The target is DNA-directed RNA polymerase subunit Rpo4 from Candidatus Woesearchaeota archaeon.

Target sequence: MPIIKVINEKPIALVELKQRLEEVNKRDSELNHRSKRVKEYLDQFVQIKPSEAEKIKEKLNKLEISKLKEKHITKIIDLNPRDMDNLKSILTGESLTLKPEELTKIFGAIKES

Starting binder sequence: NSEENEIALQAAKTFVDNFTTQKSIKNLRFMVRELRKFPDDPEVQAVADVAQTKLEEVEAEAAAQ

Structure prediction before any mutation:
Amino acid sequence: MPIIKVINEKPIALVELKQRLEEVNKRDSELNHRSKRVKEYLDQFVQIKPSEAEKIKEKLNKLEISKLKEKHITKIIDLNPRDMDNLKSILTGESLTLKPEELTKIFGAIKES
Amino acid sequence: NSEENEIALQAAKTFVDNFTTQKSIKNLRFMVRELRKFPDDPEVQAVADVAQTKLEEVEAEAAAQ
Repeated sequence: MPIIKVINEKPIALVELKQRLEEVNKRDSELNHRSKRVKEYLDQFVQIKPSEAEKIKEKLNKLEISKLKEKHITKIIDLNPRDMDNLKSILTGESLTLKPEELTKIFGAIKES
Repeated sequence: NSEENEIALQAAKTFVDNFTTQKSIKNLRFMVRELRKFPDDPEVQAVADVAQTKLEEVEAEAAAQ
């Protein structure tokens, strides 16, 4: 397998991409111009700590909502819905309709972080 | 190096997808503008083209409302 991954369907949260870029910067003591700009955007748009994101992912997986897939969890983490309507809108944009009680459980997991 | 470029490209794709979900005209315009700054990179320009298409769709949807 090449060092750079082949096509991968597993979604990657922005916080993970931010971590990877920070690791490259530390390892190489520099980033190219494009990567520096991307790092600026990641710093601006991604405020969640990696540990907080992992807790949310863990809690959401524990809910065992069969229709809620890893791609939905990643988008929830990235978009950080502020209220139930926002959460519903995000999931509707992914063509996912959940029961009200399921939405309440998801939002509760986000707030506990 | 190729690792940095891969991370940057994936982040750009993710930003465009997220801003599309949010229907954010402002942020999609921002992405198009920033991605067009790298005209010699065909992979970056492919993402810019997607961002432009999504921007036009969101603008058309907003105009129809």

All structures and changes in binding described here were computed, and none was measured.

## Variant 1: positions 3 and 44

Changing binder glutamate 3 to aspartate and valine 44 to aspartate gave a large predicted loss. In helix 1, the shorter Asp3 kept the salt bridge to target Arg27 but no longer reached target Val24. In helix 3, Asp44 replaced packing against target Arg34 with a salt bridge, while binder Asn5 lost hold of that arginine. The new charge pair may have disturbed its surroundings, but neither substitution was tested alone.

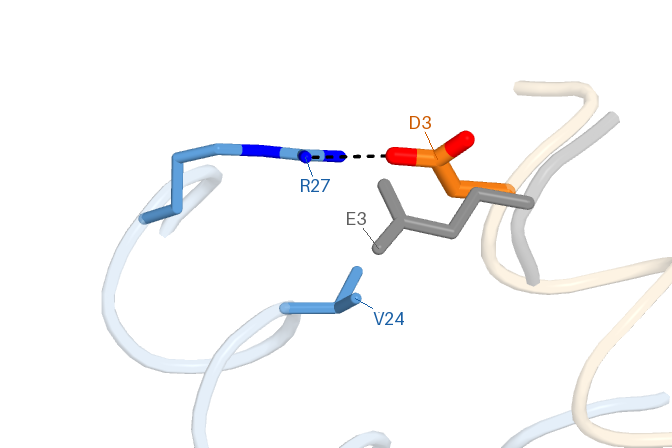
Binder glutamate 3 to aspartate, with the old side chain gray, the new one orange, and target Val24 and Arg27 blue. Only one of the repeated predictions is pictured each time, with dashes for its possible hydrogen bonds; some don't hold up in repeat predictions, and the text doesn't count them.

## Variant 2: position 22

With binder glutamine 22 to glutamate, predicted affinity was far lower than for the reference, still the starting design. Gln22, in helix 1, had rested against target Leu79, whereas Glu22 found no stable partner. Binder Thr21 also lost its hydrogen bond to target Lys75. A charge may have been harder to settle beside a leucine than a neutral amide.

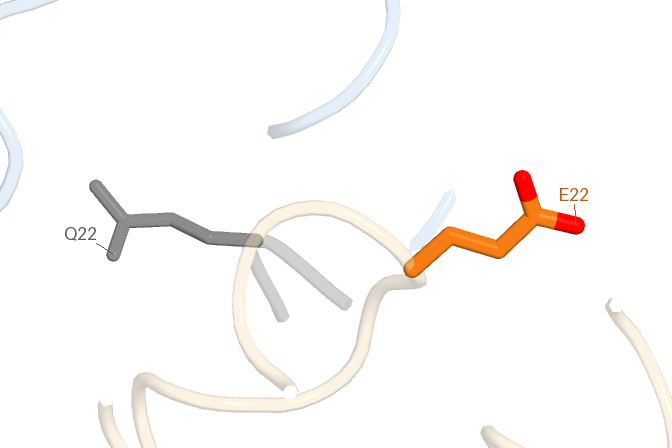
Binder glutamine 22 to glutamate, with the old binder laid onto the new pose and no target residue near enough to draw.

## Variant 3: position 10

The variant carrying binder glutamine 10 to arginine was superior by the score and became the reference. Gln10, in helix 1, had touched only target Leu17. Arg10 kept that contact and reached a target loop, packing against Ile12, hydrogen bonding to the Lys10 backbone and forming a salt bridge with Glu9. Its long stem and charged tip appeared to suit this mixed surface.

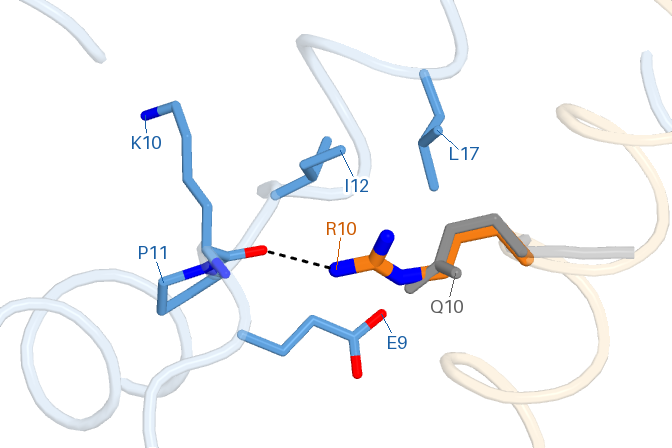
Binder glutamine 10 to arginine, beside target Glu9, Lys10, Ile12 and Leu17.

## Variant 4: position 15

Binder phenylalanine 15 to tyrosine produced a large predicted loss. From helix 1, Phe15 had contacted target Leu14, Tyr41, Leu42 and Phe45. Tyr15 retained only the leucines, and binder Phe19 also came away from target Phe45. The added hydroxyl probably fitted poorly in this hydrophobic cluster.

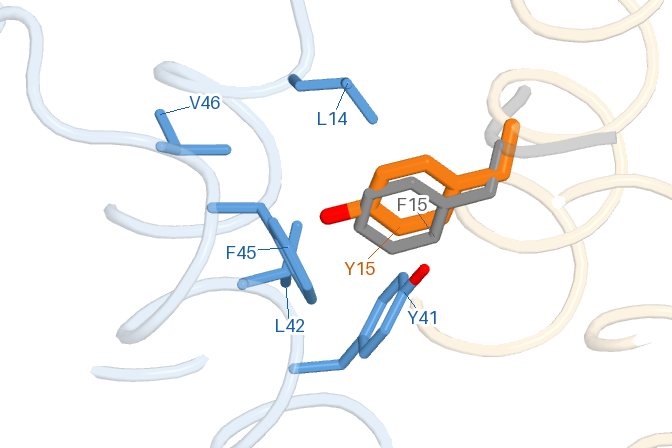
Binder phenylalanine 15 to tyrosine, among target Leu14, Tyr41, Leu42 and Phe45.

## Variant 5: positions 18 and 19

Together, binder asparagine 18 to phenylalanine and phenylalanine 19 to tryptophan were far inferior by the score. Phe18 still touched target Leu79 but could not make the asparagine's hydrogen bond to target Asp78. Trp19 stayed on target Phe45 and added packing and a hydrogen bond with target Tyr41. Further along helix 1, binder Thr21 lost target Lys75 and binder Gln22 lost target Leu79, suggesting that the combined bulk displaced this end.

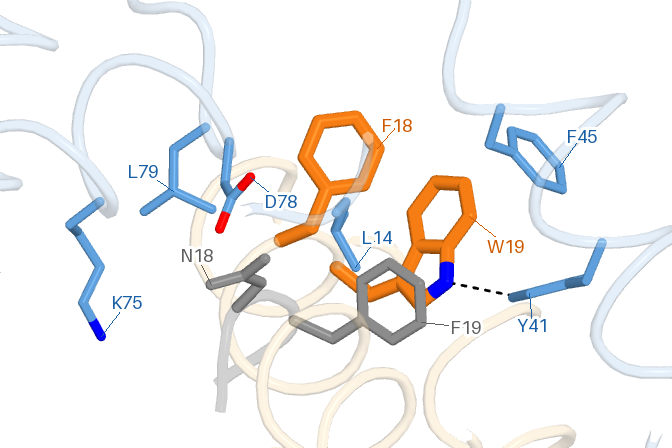
Binder asparagine 18 to phenylalanine and phenylalanine 19 to tryptophan, near target Tyr41, Phe45, Asp78 and Leu79.

## Variant 6: position 10

Predicted affinity was essentially unchanged by binder arginine 10 to leucine, and the reference kept Arg10. Leucine gave up the contacts with the target loop and packed only against target Leu17. The salt bridge was therefore apparently dispensable, perhaps because a hydrophobic side chain made better use of Leu17 than the original glutamine had.

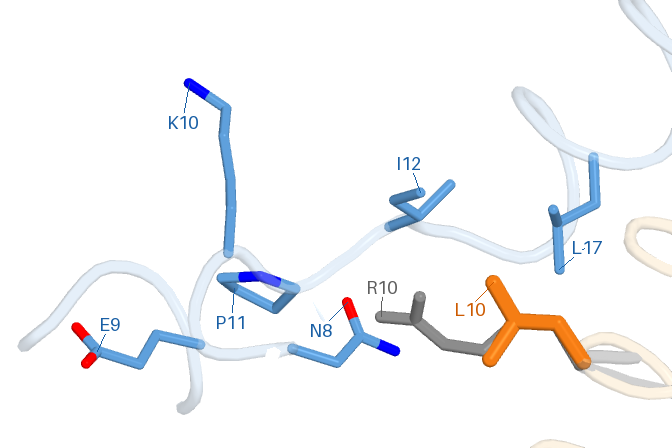
Binder arginine 10 to leucine, beside target Glu9, Lys10, Ile12 and Leu17.

## Variant 7: positions 10 and 22

A predicted loss followed binder arginine 10 to glutamate combined with glutamine 22 to arginine. Glu10 kept target Leu17 but lost the loop, where target Glu9 would not favor another acid. Arg22 retained packing on target Leu79 and hydrogen bonded to its backbone, but brought a positive charge close to target Arg82. Either charge could have been responsible.

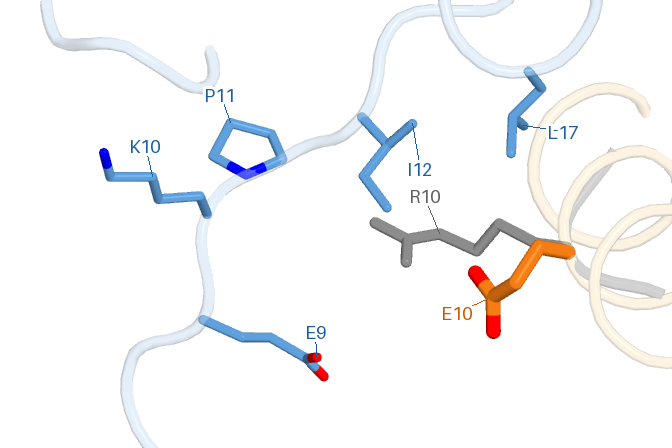
Binder arginine 10 to glutamate, near target Glu9, Lys10, Ile12 and Leu17.

## Variant 8: position 8

Binder alanine 8 to serine brought a predicted gain and was carried into the reference alongside Arg10. Ala8, in helix 1, had touched only target Val38. Ser8 preserved this, packed against target Ser35 and hydrogen bonded to target Arg34. The backbones of binder Glu4 and Asn5 gained hydrogen bonds to target Ser35 and Arg34 respectively, although the Asn5 side chain lost its bond to Arg34. A small hydroxyl seemed to add polar contact without crowding the helices.

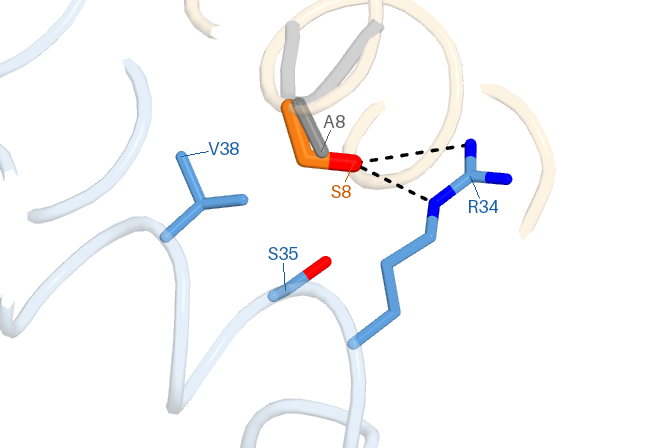
Binder alanine 8 to serine, facing target Arg34, Ser35 and Val38.

## Variant 9: position 38

Predicted affinity was lower with binder phenylalanine 38 to tyrosine. In the loop after helix 2, Phe38 had lain against target His33, Arg34 and Arg37. Tyr38 hydrogen bonded to His33 but packed only on Arg34, and binder Phe30 lost target Phe45. Accommodating the hydroxyl may have shifted the ring and the preceding helix.

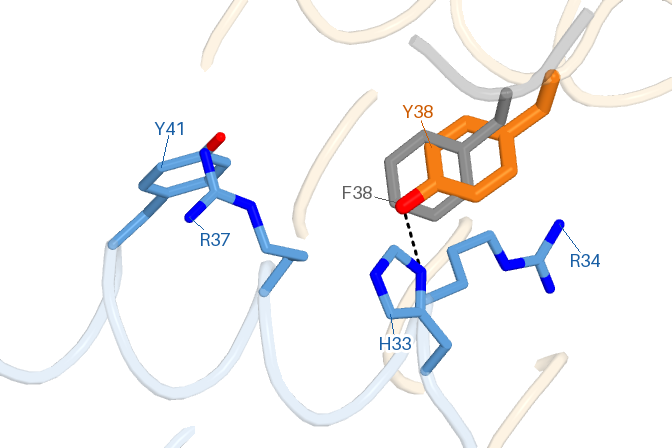
Binder phenylalanine 38 to tyrosine, beside target His33, Arg34 and Arg37.

## Variant 10: position 21

Binder threonine 21 to glutamate was level with the reference by the score and was not retained. This helix 1 position stayed on target Leu79, but lost its hydrogen bond to target Lys75 and its packing on target Ile90, and placed an acid near target Glu94. The contacts did not explain why this cost so little.

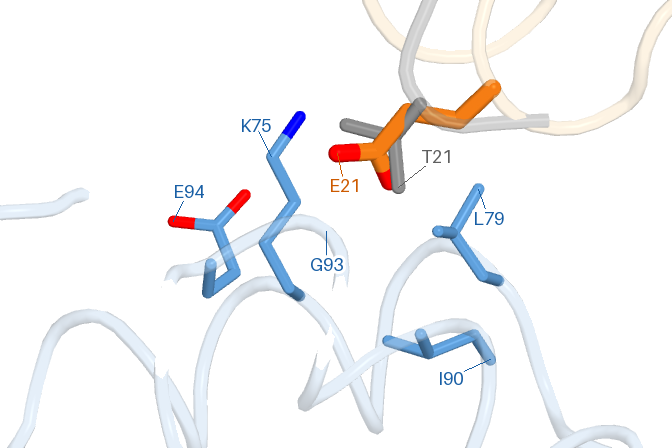
Binder threonine 21 to glutamate, near target Lys75, Leu79, Ile90 and Glu94.

## Variant 11: position 7

There was no clear predicted gain or loss from binder isoleucine 7 to alanine, so Ile7 stayed. In helix 1, it had contacted target Leu17, Arg20 and Leu21, of which alanine reached only Leu21. Binder Ala11 now touched target Leu17 and binder Glu4 touched target Val24, so neighbors may have compensated for the missing bulk.

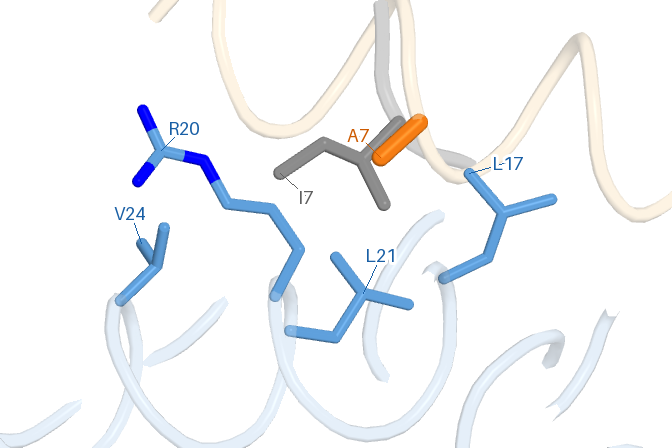
Binder isoleucine 7 to alanine, opposite target Leu17, Arg20, Leu21 and Val24.

## Variant 12: position 34

Changing binder glutamate 34 to leucine made predicted affinity much lower. From helix 2, Glu34 had formed a salt bridge with target Arg37 and both packed against and hydrogen bonded to target Tyr41. Leucine merely touched Arg37. Binder Phe30 also lost target Phe45, and binder Phe38 lost target Arg37. The carboxylate, able to satisfy both an arginine and a tyrosine hydroxyl, probably anchored this helix.

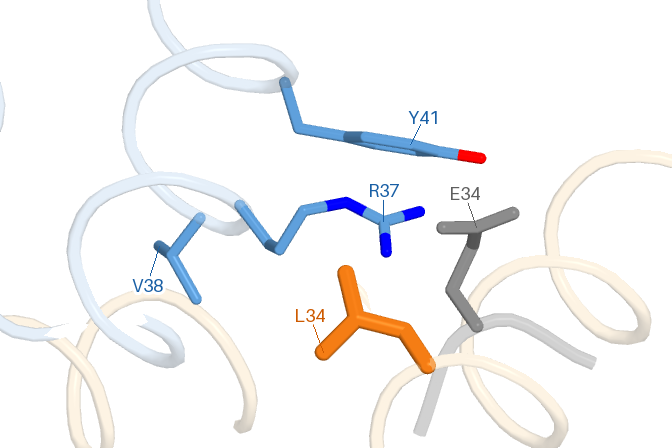
Binder glutamate 34 to leucine, facing target Arg37, Val38 and Tyr41.

## Variant 13: position 4

Binder glutamate 4 to serine was inferior by the score. Near the start of helix 1, Glu4 had packed against target Leu31, Asn32 and Ser35, hydrogen bonding to Ser35 and to the side chain and backbone of Asn32. Serine kept only hydrogen bonds to Ser35. Removing the like charge near target Asp28 apparently did not make up for the shorter reach.

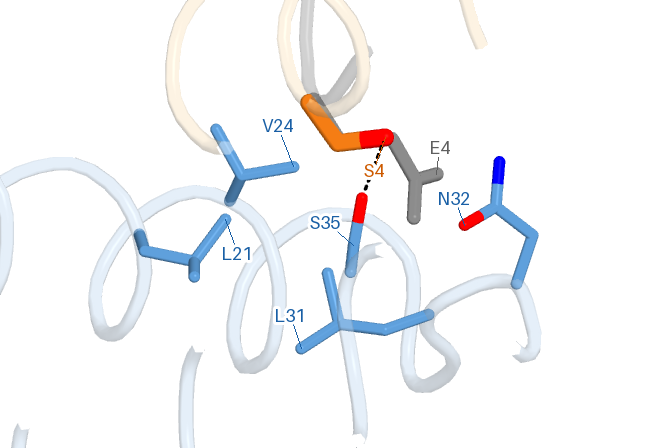
Binder glutamate 4 to serine, near target Leu31, Asn32 and Ser35.

## Variant 14: position 18

With binder asparagine 18 to aspartate, predicted affinity stayed about the same, and the reference was kept. Asp18 remained against target Leu79 and exchanged the hydrogen bond to target Asp78 for a salt bridge with target Lys75. It also sat close to the negative charge of Asp78, so attraction and repulsion may have cancelled.

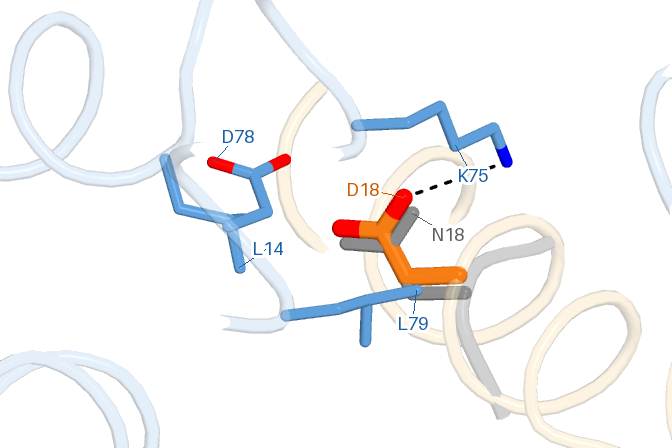
Binder asparagine 18 to aspartate, beside target Lys75, Asp78 and Leu79.

## Variant 15: position 5

A large predicted loss came from binder asparagine 5 to alanine. Early in helix 1, Asn5 had hydrogen bonded to target Asn32 and packed against target Arg34. Alanine kept only the backbone hydrogen bond to Arg34. Binder Glu4 lost a side-chain bond to target Ser35, and the distant binder Asn18 lost its bond to target Asp78, suggesting that the amide helped position the whole helix.

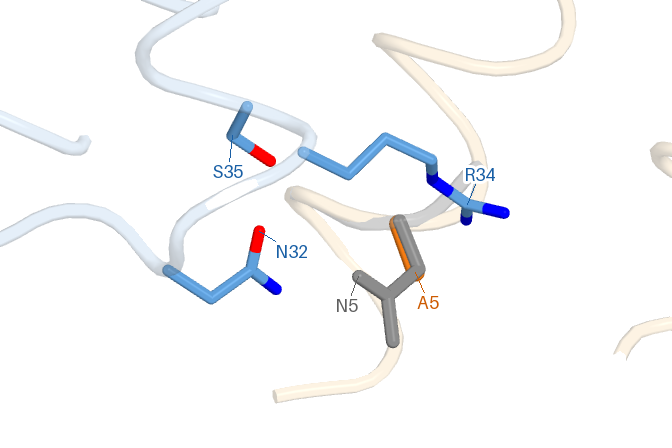
Binder asparagine 5 to alanine, next to target Asn32, Arg34 and Ser35.

## Variant 16: position 15

Binder phenylalanine 15 to tyrosine, now made with Ser8 present, was far inferior by the score. This time Tyr15 kept target Tyr41 as well as Leu14 and Leu42, but both it and binder Phe19 again lost target Phe45. That loss, common to both backgrounds, supported the inference that the hydroxyl disrupted the aromatic packing.

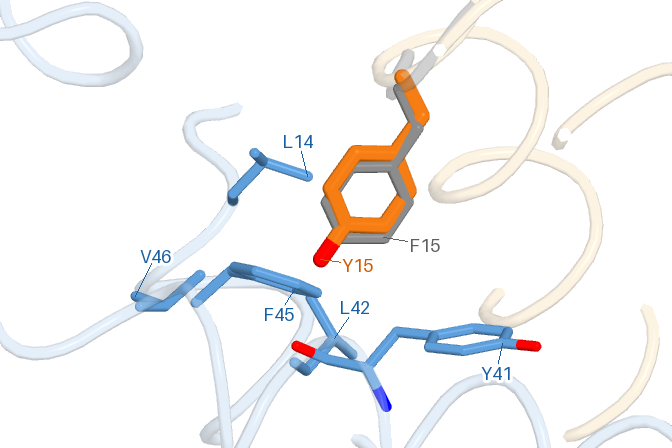
Binder phenylalanine 15 to tyrosine, with target Leu14, Tyr41, Leu42 and Phe45.

## Variant 17: position 38

Binder phenylalanine 38 to glutamine left predicted affinity roughly unchanged and was not adopted. Gln38 touched target His33 but neither target Arg34 nor Arg37. Lost ring packing alone therefore could not explain the earlier tyrosine result. A flexible side chain may have adapted to this loop position more easily than a rigid, hydroxyl-bearing ring.

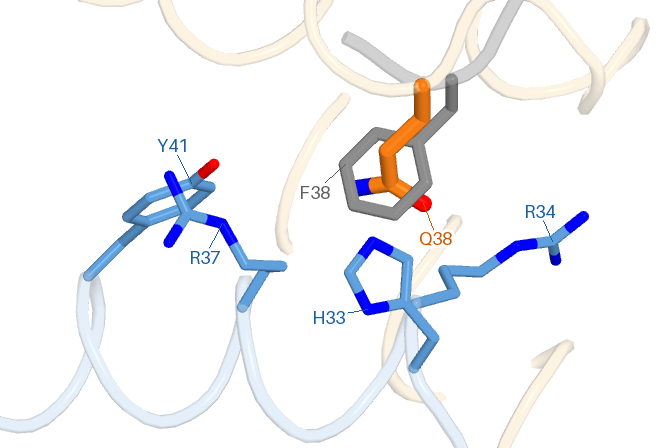
Binder phenylalanine 38 to glutamine, near target His33, Arg34 and Arg37.

## Variant 18: position 3

The variant with binder glutamate 3 to valine was neither superior nor inferior by the score, and Glu3 remained. Valine lost the salt bridge to target Arg27 and only grazed target Val24. These contacts thus seemed to matter little, which pointed toward Asp44 as the problem in the first variant without proving it.

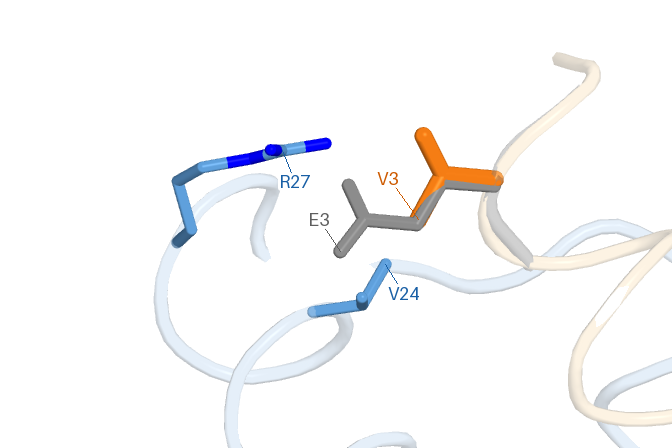
Binder glutamate 3 to valine, beside target Val24 and Arg27.

## Variant 19: positions 12 and 22

Binder alanine 12 to leucine together with glutamine 22 to glutamate gave a predicted gain, and both entered the reference. Ala12, in helix 1, had made no lasting contact with the target, whereas Leu12 reached target Val38 and Tyr41. Glu22 kept the packing on target Leu79 that it had lost in the second variant. Added hydrophobic contact was a plausible cause, especially since Glu22 alone had fared badly, but Leu12 was never isolated and the background had changed.

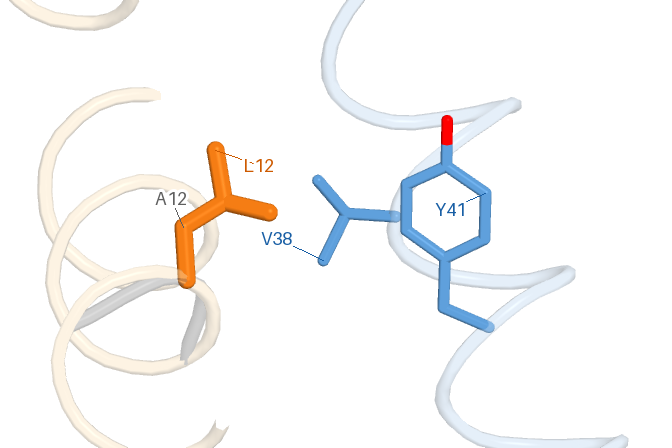
Binder alanine 12 to leucine, facing target Val38 and Tyr41.

## The final design

The last variant was the best overall, carrying Ser8, Arg10, Leu12 and Glu22. Its predicted affinity was far higher than that of the starting design, and its interface was modelled with confidence.

Final binder sequence: NSEENEISLRALKTFVDNFTTEKSIKNLRFMVRELRKFPDDPEVQAVADVAQTKLEEVEAEAAAQ

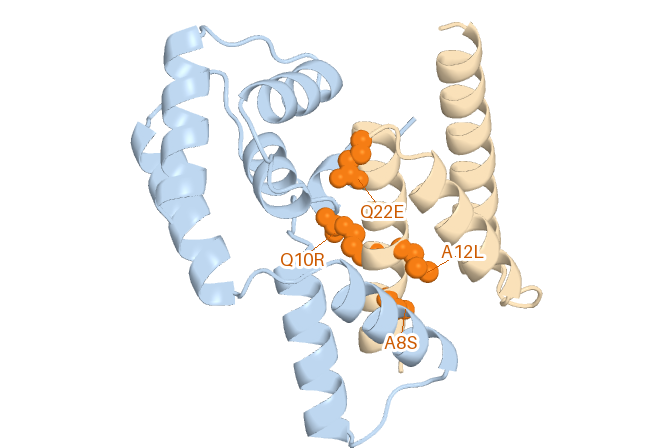
The final complex, with the target pale blue, the binder pale orange and the side chains that differ from the start as orange spheres.

## What the predictions favor

The predictions favor a hydrophobic center on binder helix 1, with phenylalanine at position 15 against target Leu14, Tyr41, Leu42 and Phe45. Leucine at binder position 12 extends this surface to target Val38, though its benefit was seen only in combination.

Around that center, they favor closely matched polar groups. Binder Glu4, Asn5 and Ser8 supply the reach and hydrogen bonds for target Asn32, Arg34 and Ser35, while binder Glu34 provides an acid for target Arg37 and Tyr41. Binder position 10 does about equally well with arginine or leucine against target Leu17. Binder positions 3, 7, 18, 21 and 38 each tolerated a substitution despite losing contacts, and glutamate at 22 depended on its context.

The predictions argue against tyrosine at binder positions 15 and 38, trimming the side chains at 4 and 5, and replacing the acid at 34 with leucine. They also disfavor, as pairs, larger aromatics at 18 and 19, aspartates at 3 and 44, and glutamate at 10 with arginine at 22. A new salt bridge or hydrogen bond was often not enough for a predicted gain, and the substitutions carried forward added contacts while preserving the packing already in place.